# A nanobody against a zinc-dependent peptidase

The starting design is a nanobody that lays its three binding loops (CDR1 to CDR3) and part of its framework against a zinc-dependent peptidase from Nitrospirales.

Target sequence: MFGFINGLLRRSHRERLRFAKFPSHWLEILKTNVPLYTQLSASDQDQLKWRVQVFLAEKRFEGCGGLTITDEMIVTIAGHACLLLLRRDTDFYPELYSILLYPSAFLVPVKRDFGDAPGIVHEGVDALCGEAWPTGAIVLSWDEVCKASLDDRDGTNVTVHEFAHLLDMEGGAADGTPILRNHKQYMGWVKVFEAEFQYLRRARRRGRSTVLDKYGTEHPAEFFAVATEAFFENPTALKQQHSALYSAIKGYYQQDPVMWLFRKK

Starting nanobody: QWQLVESGGGLVQAGGSLRLSCTASGFDFDLYYMGWYRQTAGNEREWVAFIRDDGSTKYADSVKGRFTISRDNAKNTVYLQMNSLKPEDTAVYYCAAVHKYDIRRQHWGQGTPVTVSS

Modelled complex:
Amino acid sequence: MFGFINGLLRRSHRERLRFAKFPSHWLEILKTNVPLYTQLSASDQDQLKWRVQVFLAEKRFEGCGGLTITDEMIVTIAGHACLLLLRRDTDFYPELYSILLYPSAFLVPVKRDFGDAPGIVHEGVDALCGEAWPTGAIVLSWDEVCKASLDDRDGTNVTVHEFAHLLDMEGGAADGTPILRNHKQYMGWVKVFEAEFQYLRRARRRGRSTVLDKYGTEHPAEFFAVATEAFFENPTALKQQHSALYSAIKGYYQQDPVMWLFRKK
Amino acid sequence: QWQLVESGGGLVQAGGSLRLSCTASGFDFDLYYMGWYRQTAGNEREWVAFIRDDGSTKYADSVKGRFTISRDNAKNTVYLQMNSLKPEDTAVYYCAAVHKYDIRRQHWGQGTPVTVSS
Repeated sequence: MFGFINGLLRRSHRERLRFAKFPSHWLEILKTNVPLYTQLSASDQDQLKWRVQVFLAEKRFEGCGGLTITDEMIVTIAGHACLLLLRRDTDFYPELYSILLYPSAFLVPVKRDFGDAPGIVHEGVDALCGEAWPTGAIVLSWDEVCKASLDDRDGTNVTVHEFAHLLDMEGGAADGTPILRNHKQYMGWVKVFEAEFQYLRRARRRGRSTVLDKYGTEHPAEFFAVATEAFFENPTALKQQHSALYSAIKGYYQQDPVMWLFRKK
Repeated sequence: QWQLVESGGGLVQAGGSLRLSCTASGFDFDLYYMGWYRQTAGNEREWVAFIRDDGSTKYADSVKGRFTISRDNAKNTVYLQMNSLKPEDTAVYYCAAVHKYDIRRQHWGQGTPVTVSS
């Protein structure tokens, strides 16, 4: 009962945010740090801005390892995370409550016996240095997040990678299969993803170059995350070399990044 | 089972040099950033140097210009060249691997002691 009422109140608040002024300094952060934003249509840009406002209203950011959280940090992370939600009628990562942000990977404290699934903290863990990782948190480093903003990007995006794990987990397990619309899409997905996962494993064994990062061979969940990165960061090569995979991911995200490139030129 | 094995520690006079090595096994070295940390009795471990899979480096202010981190991916080995050593550099030095996609995943060596006498 209270869950139903809270759901209605949350949806009403989200709709009111459509009329809130998007701060001009947040817009400058999106243009600078989320390069894909500038490639979106005007309508899609408006959708992303609204989703960023919802995300920032509902998620907690915590600075760790001496980091003070800034608008640049929260808007950058929200921009990348909400890109995955842009054309989908989904909730806003409902199992995610907080983002723990360290300045760099080398300041993340040692945790004992860490065995959680990729992406989200499922079982709270006390840090040896007094910082806790609560259930429903993801752990990121700001310097790694910033790499996606550089002109010499290497085709990876750690923020997109980690949030793809959250979408995978919505399907009940970290197995590389997110929630799909129907049984037909599910059957097509499983066939394509199994074939492409085995192809990437063979490519890794043979030392062949691929558009998909070979980290995707570690687990089907990592394959989904790596494929999501390639879909947004290197869509033309993914479509040319892995057309069935591109089509499956396009059907899931309801986005076609190859067409963004043609729209701008 | 993964391992990180440090070597090259020992006793050295102030102003001298040492080269630490750390050899990794049981995990994909290319997926990990590598770092050196040090610890003195009664204190928290302190970060010293860090190197990414692409070879880019960072150093703590206390060691900049004196220490150089490097890696050899073919040998699954990370190195710390320590020059112009000071008594304040006396510590147990630890090698660590931090997963580049999931920074919660870490591997730590057992440490190698370094003593710098004045």

CDR3 stretches from the target's V139–S141 strand to its helical residues H161 and Y215. CDR1 reaches target R204 and E144, while CDR2 and the framework cover target F106. Numbering is sequential along each chain and follows no antibody scheme, and every replacement is in the binder. All structures and binding effects are model predictions, which experiments might not bear out.

## CDR3 and its neighbouring loops

The first variant combines Y33F, Y101P, I103G and R104V. Binder Y33 hydrogen-bonds to target E144 and K147, Y101 to target D213, and R104 to the target's A117 backbone, while I103 lies against the strand. The predicted effect is weaker binding. The nanobody shifts, those hydrogen bonds vanish, and glycine leaves the strand contact unfilled. Any of these losses could be responsible.

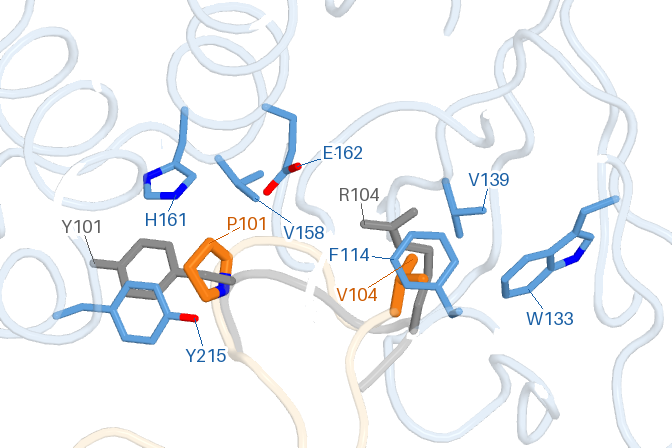
R104V and Y101P near target W133, V139, H161 and Y215, with old side chains gray, new ones orange and target residues blue. Each close-up shows one of several predicted models, with close polar atoms joined by dashes; the discussion ignores those that don't recur across predictions.

Y33R, V98I and R105W replace the same Y33, a valine grazing target A105, and an arginine resting on target F114. Relative to the incumbent (the best design so far, here the start), they weaken the predicted association. R33 forms a salt bridge with target E144 and I98 meets target F106, but W105 finds no lasting partner. The lost bond to target K147 may contribute.

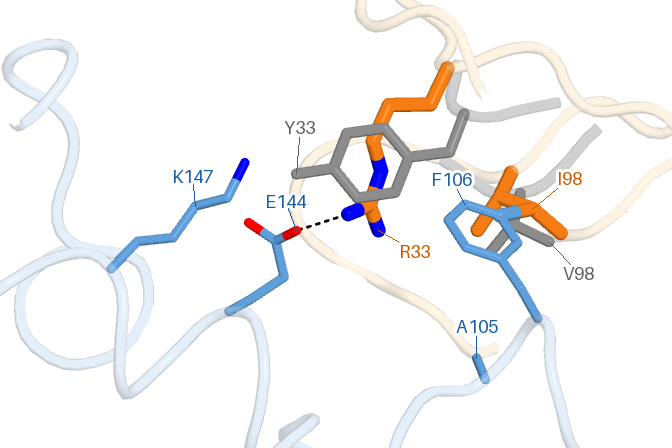
Y33R and V98I near target A105, F106, E144 and K147.

Y101K exchanges a ring lying against target H161, D213 and Y215 for a flexible cation. Predicted binding stays about where it was, and the incumbent stands. Lysine forms salt bridges with target D213 and E229, which plausibly offset the lost packing.

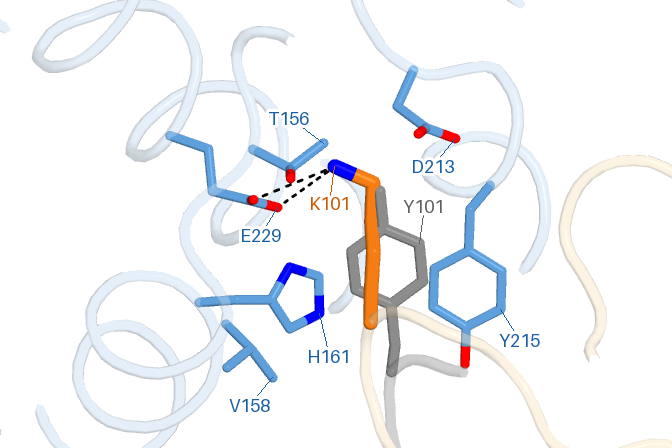
Y101K near target H161, D213, Y215 and E229.

D102L puts a hydrophobic side chain in place of an aspartate that only brushes target F114 and E162. The expected effect is much weaker binding. No reliable pose emerges, and the aspartate's sparse contacts do not explain why.

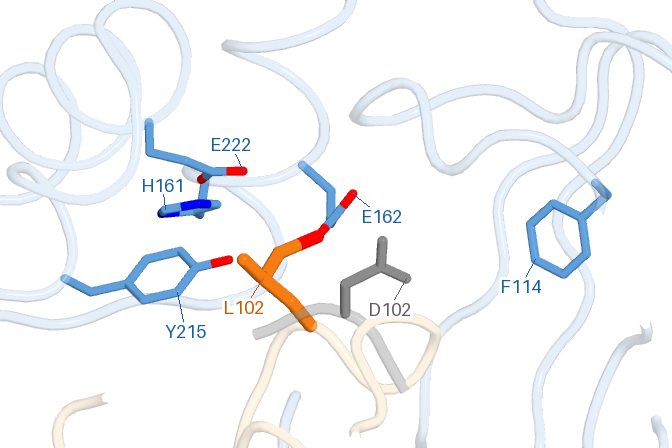
D102L near target F114, E162 and E222.

Y101D replaces the tyrosine bonded to target D213 with an acid. Compared with the incumbent, the modelled association weakens. D101 still touches target H161 but loses target Y215 and sits close to the like-charged D213. Since lysine is tolerated here, repulsion is a likely cause.

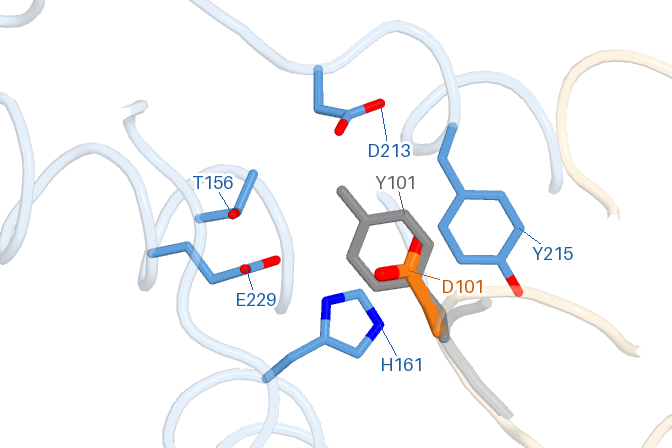
Y101D near target H161, D213 and E229.

## The target's A105–V110 loop and adjacent strand

L31K, F50R and R105Q alter residues resting, respectively, on target Y215, on A105 and F106, and on F114. Predicted binding gets worse. The nanobody cannot be placed with confidence; putting charges at two hydrophobic contacts may be the cause.

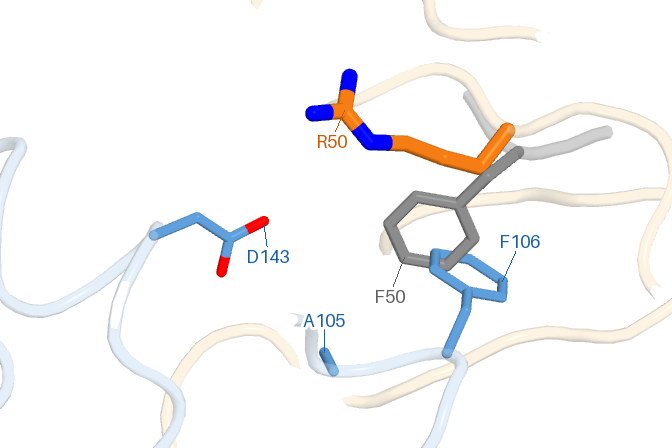
F50R near target A105, F106 and D143.

Q106E turns an amide that hydrogen-bonds to the target's V108 backbone into a carboxylate. Binding is expected to become much weaker. There is no dependable pose to inspect, but glutamate cannot donate a hydrogen bond, and its charge may be poorly accommodated beside this nonpolar loop.

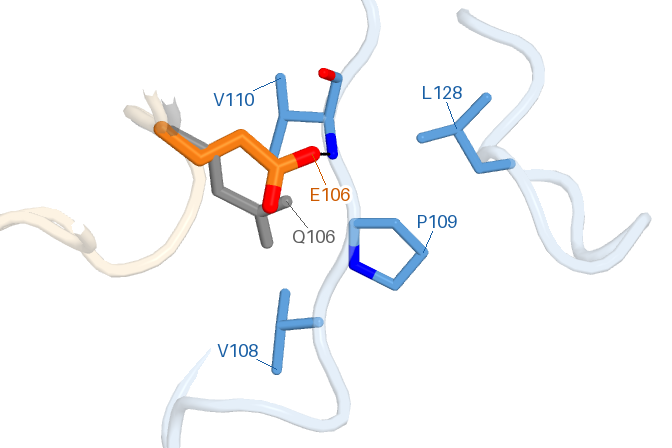
Q106E near target V108, P109 and V110.

L31Y, F50L, I103G and R104H change side chains touching target Y215, F106, the strand and W133, respectively. Against the incumbent, they greatly weaken the computed association. No convincing arrangement is found, and the blame cannot be apportioned.

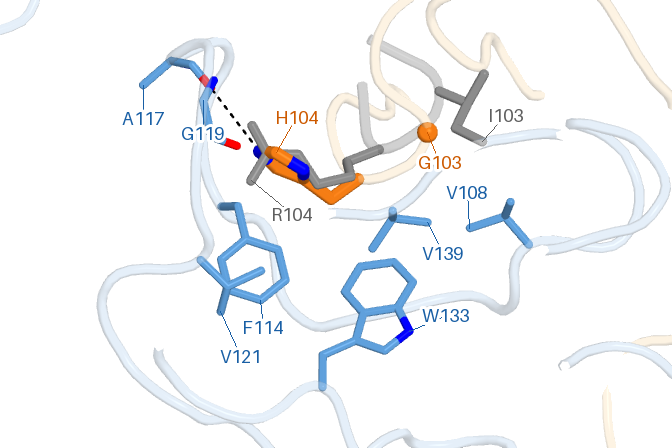
R104H and I103G near target V108, F114, W133 and V139.

V98F, Y101T and D102Y enlarge two residues that skim target A105 and E162, and shrink the tyrosine lying on target H161 and Y215. Modelled binding gets much worse. The pose is unresolved, as it was when D102 alone was replaced, so losing that aspartate may be part of the reason.

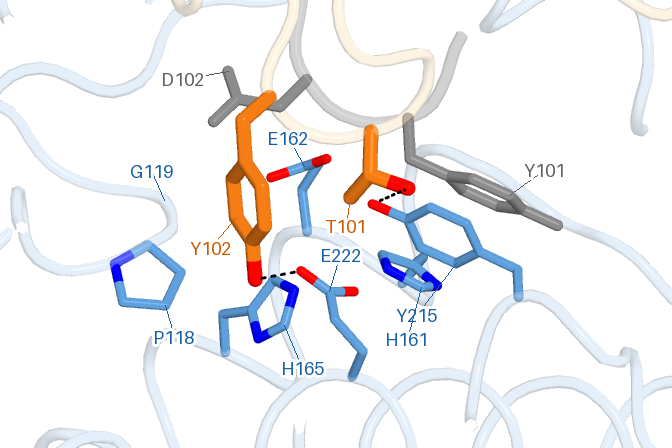
Y101T and D102Y near target H161, E162, Y215 and E222.

I103P substitutes proline for the isoleucine spanning target A105, V108 and the strand. The predicted effect is stronger binding, and this variant becomes the incumbent. Proline keeps the loop contacts but gives up the strand, while binder D30 gains salt bridges with target R204 and K214. A stiffer CDR3 may seat the nanobody differently, since local packing does not explain the gain.

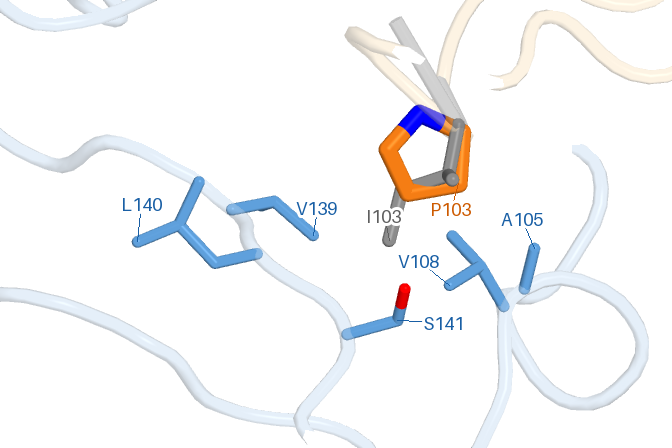
I103P near target A105, V108 and V139–S141.

The next variant joins L31I, K100R and Q106P to the reversal P103I. In the incumbent, L31 touches target R204, K214 and Y215, K100 pairs with target D213, and both P103 and Q106 contact target V108. The predicted association strengthens, and all four replacements are carried forward. I103 regains the strand and R100 moves onto target V158, near the like-charged K147. Neither I31 nor P106 holds a steady contact, and binder D30 loses its salt bridges, so the contacts offer no simple explanation.

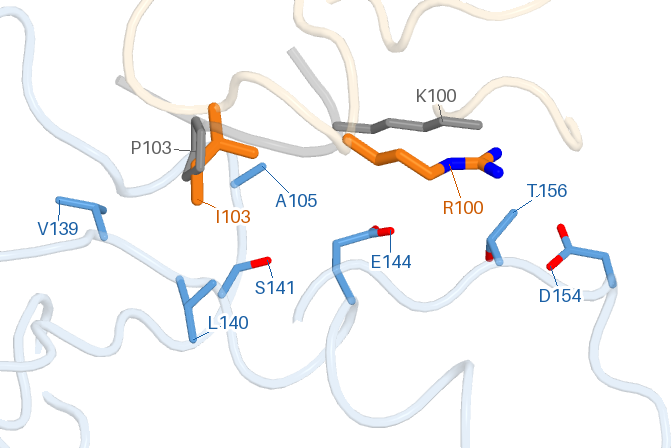
P103I and K100R near target V139–S141, E144 and T156.

## The charged helical surfaces

Y33R, now alone, replaces the tyrosine bonded to target E144 and K147. Computed binding gets much worse. Arginine pairs with E144 and touches target F106, but loses the bond to K147. A neutral hydroxyl, able both to donate and to accept hydrogen bonds, probably suits these opposite charges better than a cation does.

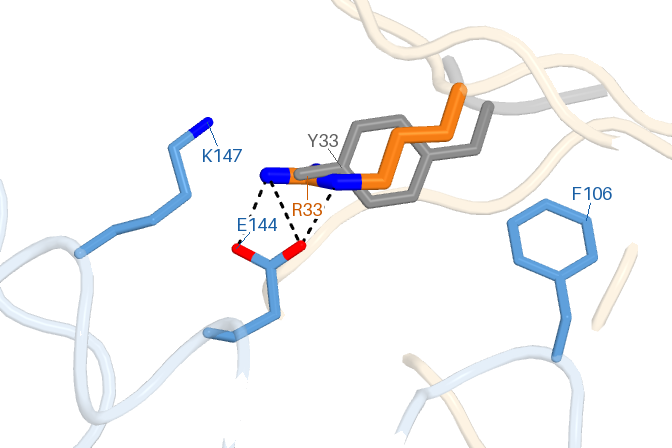
Y33R near target F106, E144 and K147.

D28I, K58N and Y101K replace an aspartate just reaching target R204, a lysine on target F106, and the tyrosine now bonded to target E229. The expected effect is stronger binding, making this the new incumbent. I28 lies along target R204 and K214, and N58 retains the F106 contact. K101 bridges target D213 and E229 while packing against H161 and Y215. Because Y101K alone made little difference earlier, the gain may depend on its companions or on the changed background.

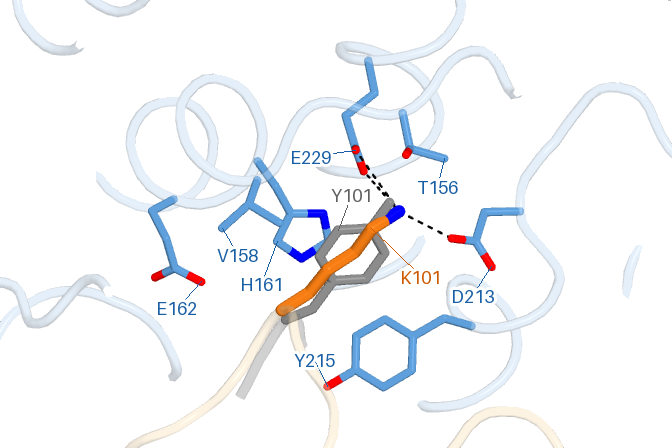
Y101K near target T156, H161, D213, Y215 and E229.

F27R, I28Y and K101N alter a phenylalanine grazing target E218, the isoleucine on target R204 and K214, and the lysine between the two acids. Relative to the incumbent, the predicted association weakens. Y28 hydrogen-bonds to target R204 and N101 to target H161, while R27 has no stable partner. Losing the lysine's salt bridges is a plausible cause, though it is not isolated.

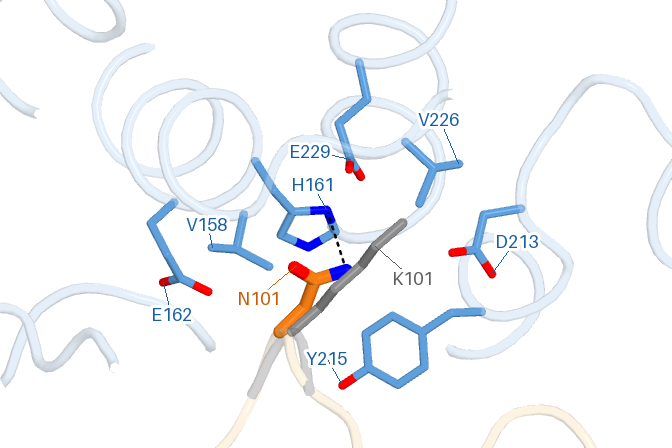
K101N near target H161, D213, Y215 and E229.

## The tip and base of CDR3

N58Y, D102K and I103F replace the asparagine on target F106, the aspartate near target E222, and the isoleucine on the strand. Modelled binding gets much worse, with no trustworthy pose. Reversing the charge beside E222 looks attractive on paper, but D102 may help shape CDR3, or phenylalanine may be too bulky for its site.

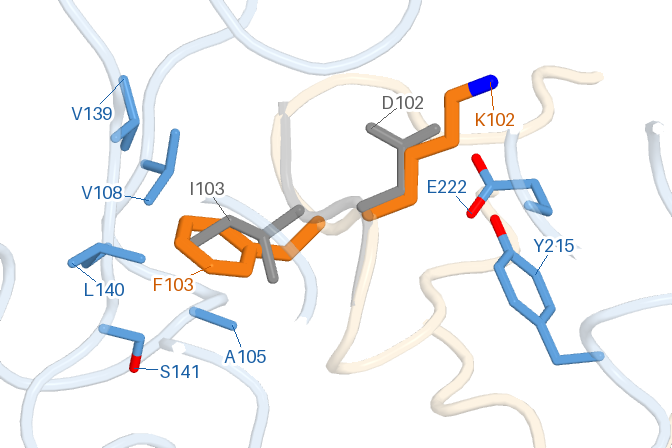
I103F and D102K near target V108, V139–S141 and E222.

P106Q restores glutamine in place of a proline that has no persistent target contact. The computed effect is much weaker binding. The hydrogen bond to the target's V108 backbone returns, yet binder Y37 and R45 both lose their hold on target V110. Proline probably acts indirectly, shaping the base of CDR3 so that the framework can pack.

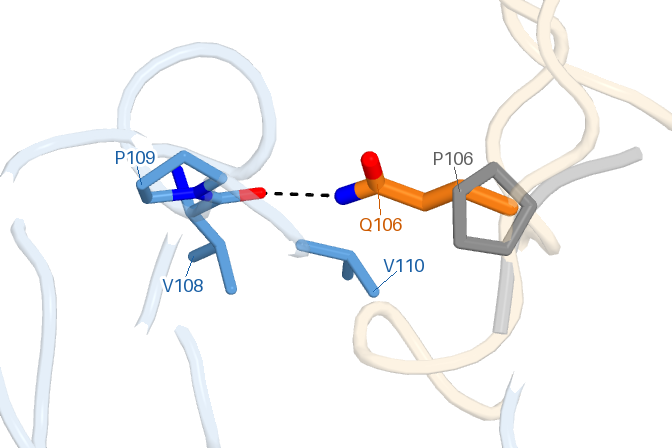
P106Q near target V108, P109 and V110.

## The interface as a whole

The best design is the incumbent established by D28I, K58N and Y101K, which also carries L31I, K100R and Q106P. It is predicted to bind far better than the start, with a confidently modelled interface.

Final nanobody: QWQLVESGGGLVQAGGSLRLSCTASGFIFDIYYMGWYRQTAGNEREWVAFIRDDGSTNYADSVKGRFTISRDNAKNTVYLQMNSLKPEDTAVYYCAAVHRKDIRRPHWGQGTPVTVSS

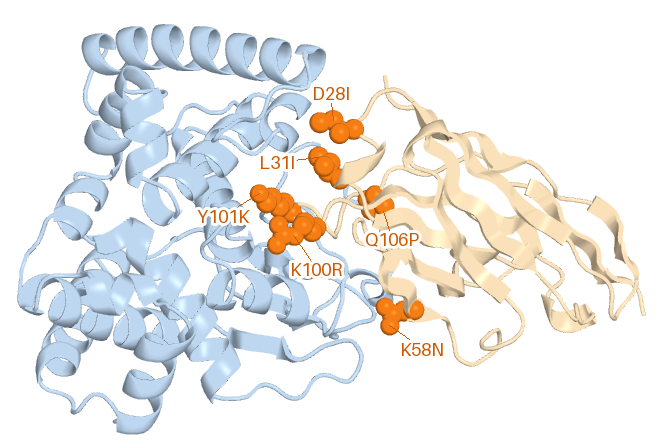
The final complex, with the target pale blue, the binder pale orange and side chains that differ from the start as orange spheres.

In the binder's CDR3, the predictions favor a residue at 101 that can both pack and bond to the target's D213 and E229 region, either lysine or tyrosine. They favor aspartate at 102, for reasons the contacts leave unclear, and a modest nonpolar side chain, isoleucine or proline, at 103. Proline is strongly preferred to glutamine at 106 in the final background. Outside CDR3, they favor tyrosine at 33, between target E144 and K147.

Other features of the best model are never tested singly: isoleucines at binder 28 and 31 against the helices, aromatic W47 and F50 on target F106, R100 paired with target E144, and R104 bonded to the target's A117–I120 backbone.

The predictions disfavor acids at binder 101 or 106, arginine at 33 and leucine at 102. Glycine and phenylalanine at 103 also warrant caution, although they appear only alongside other replacements.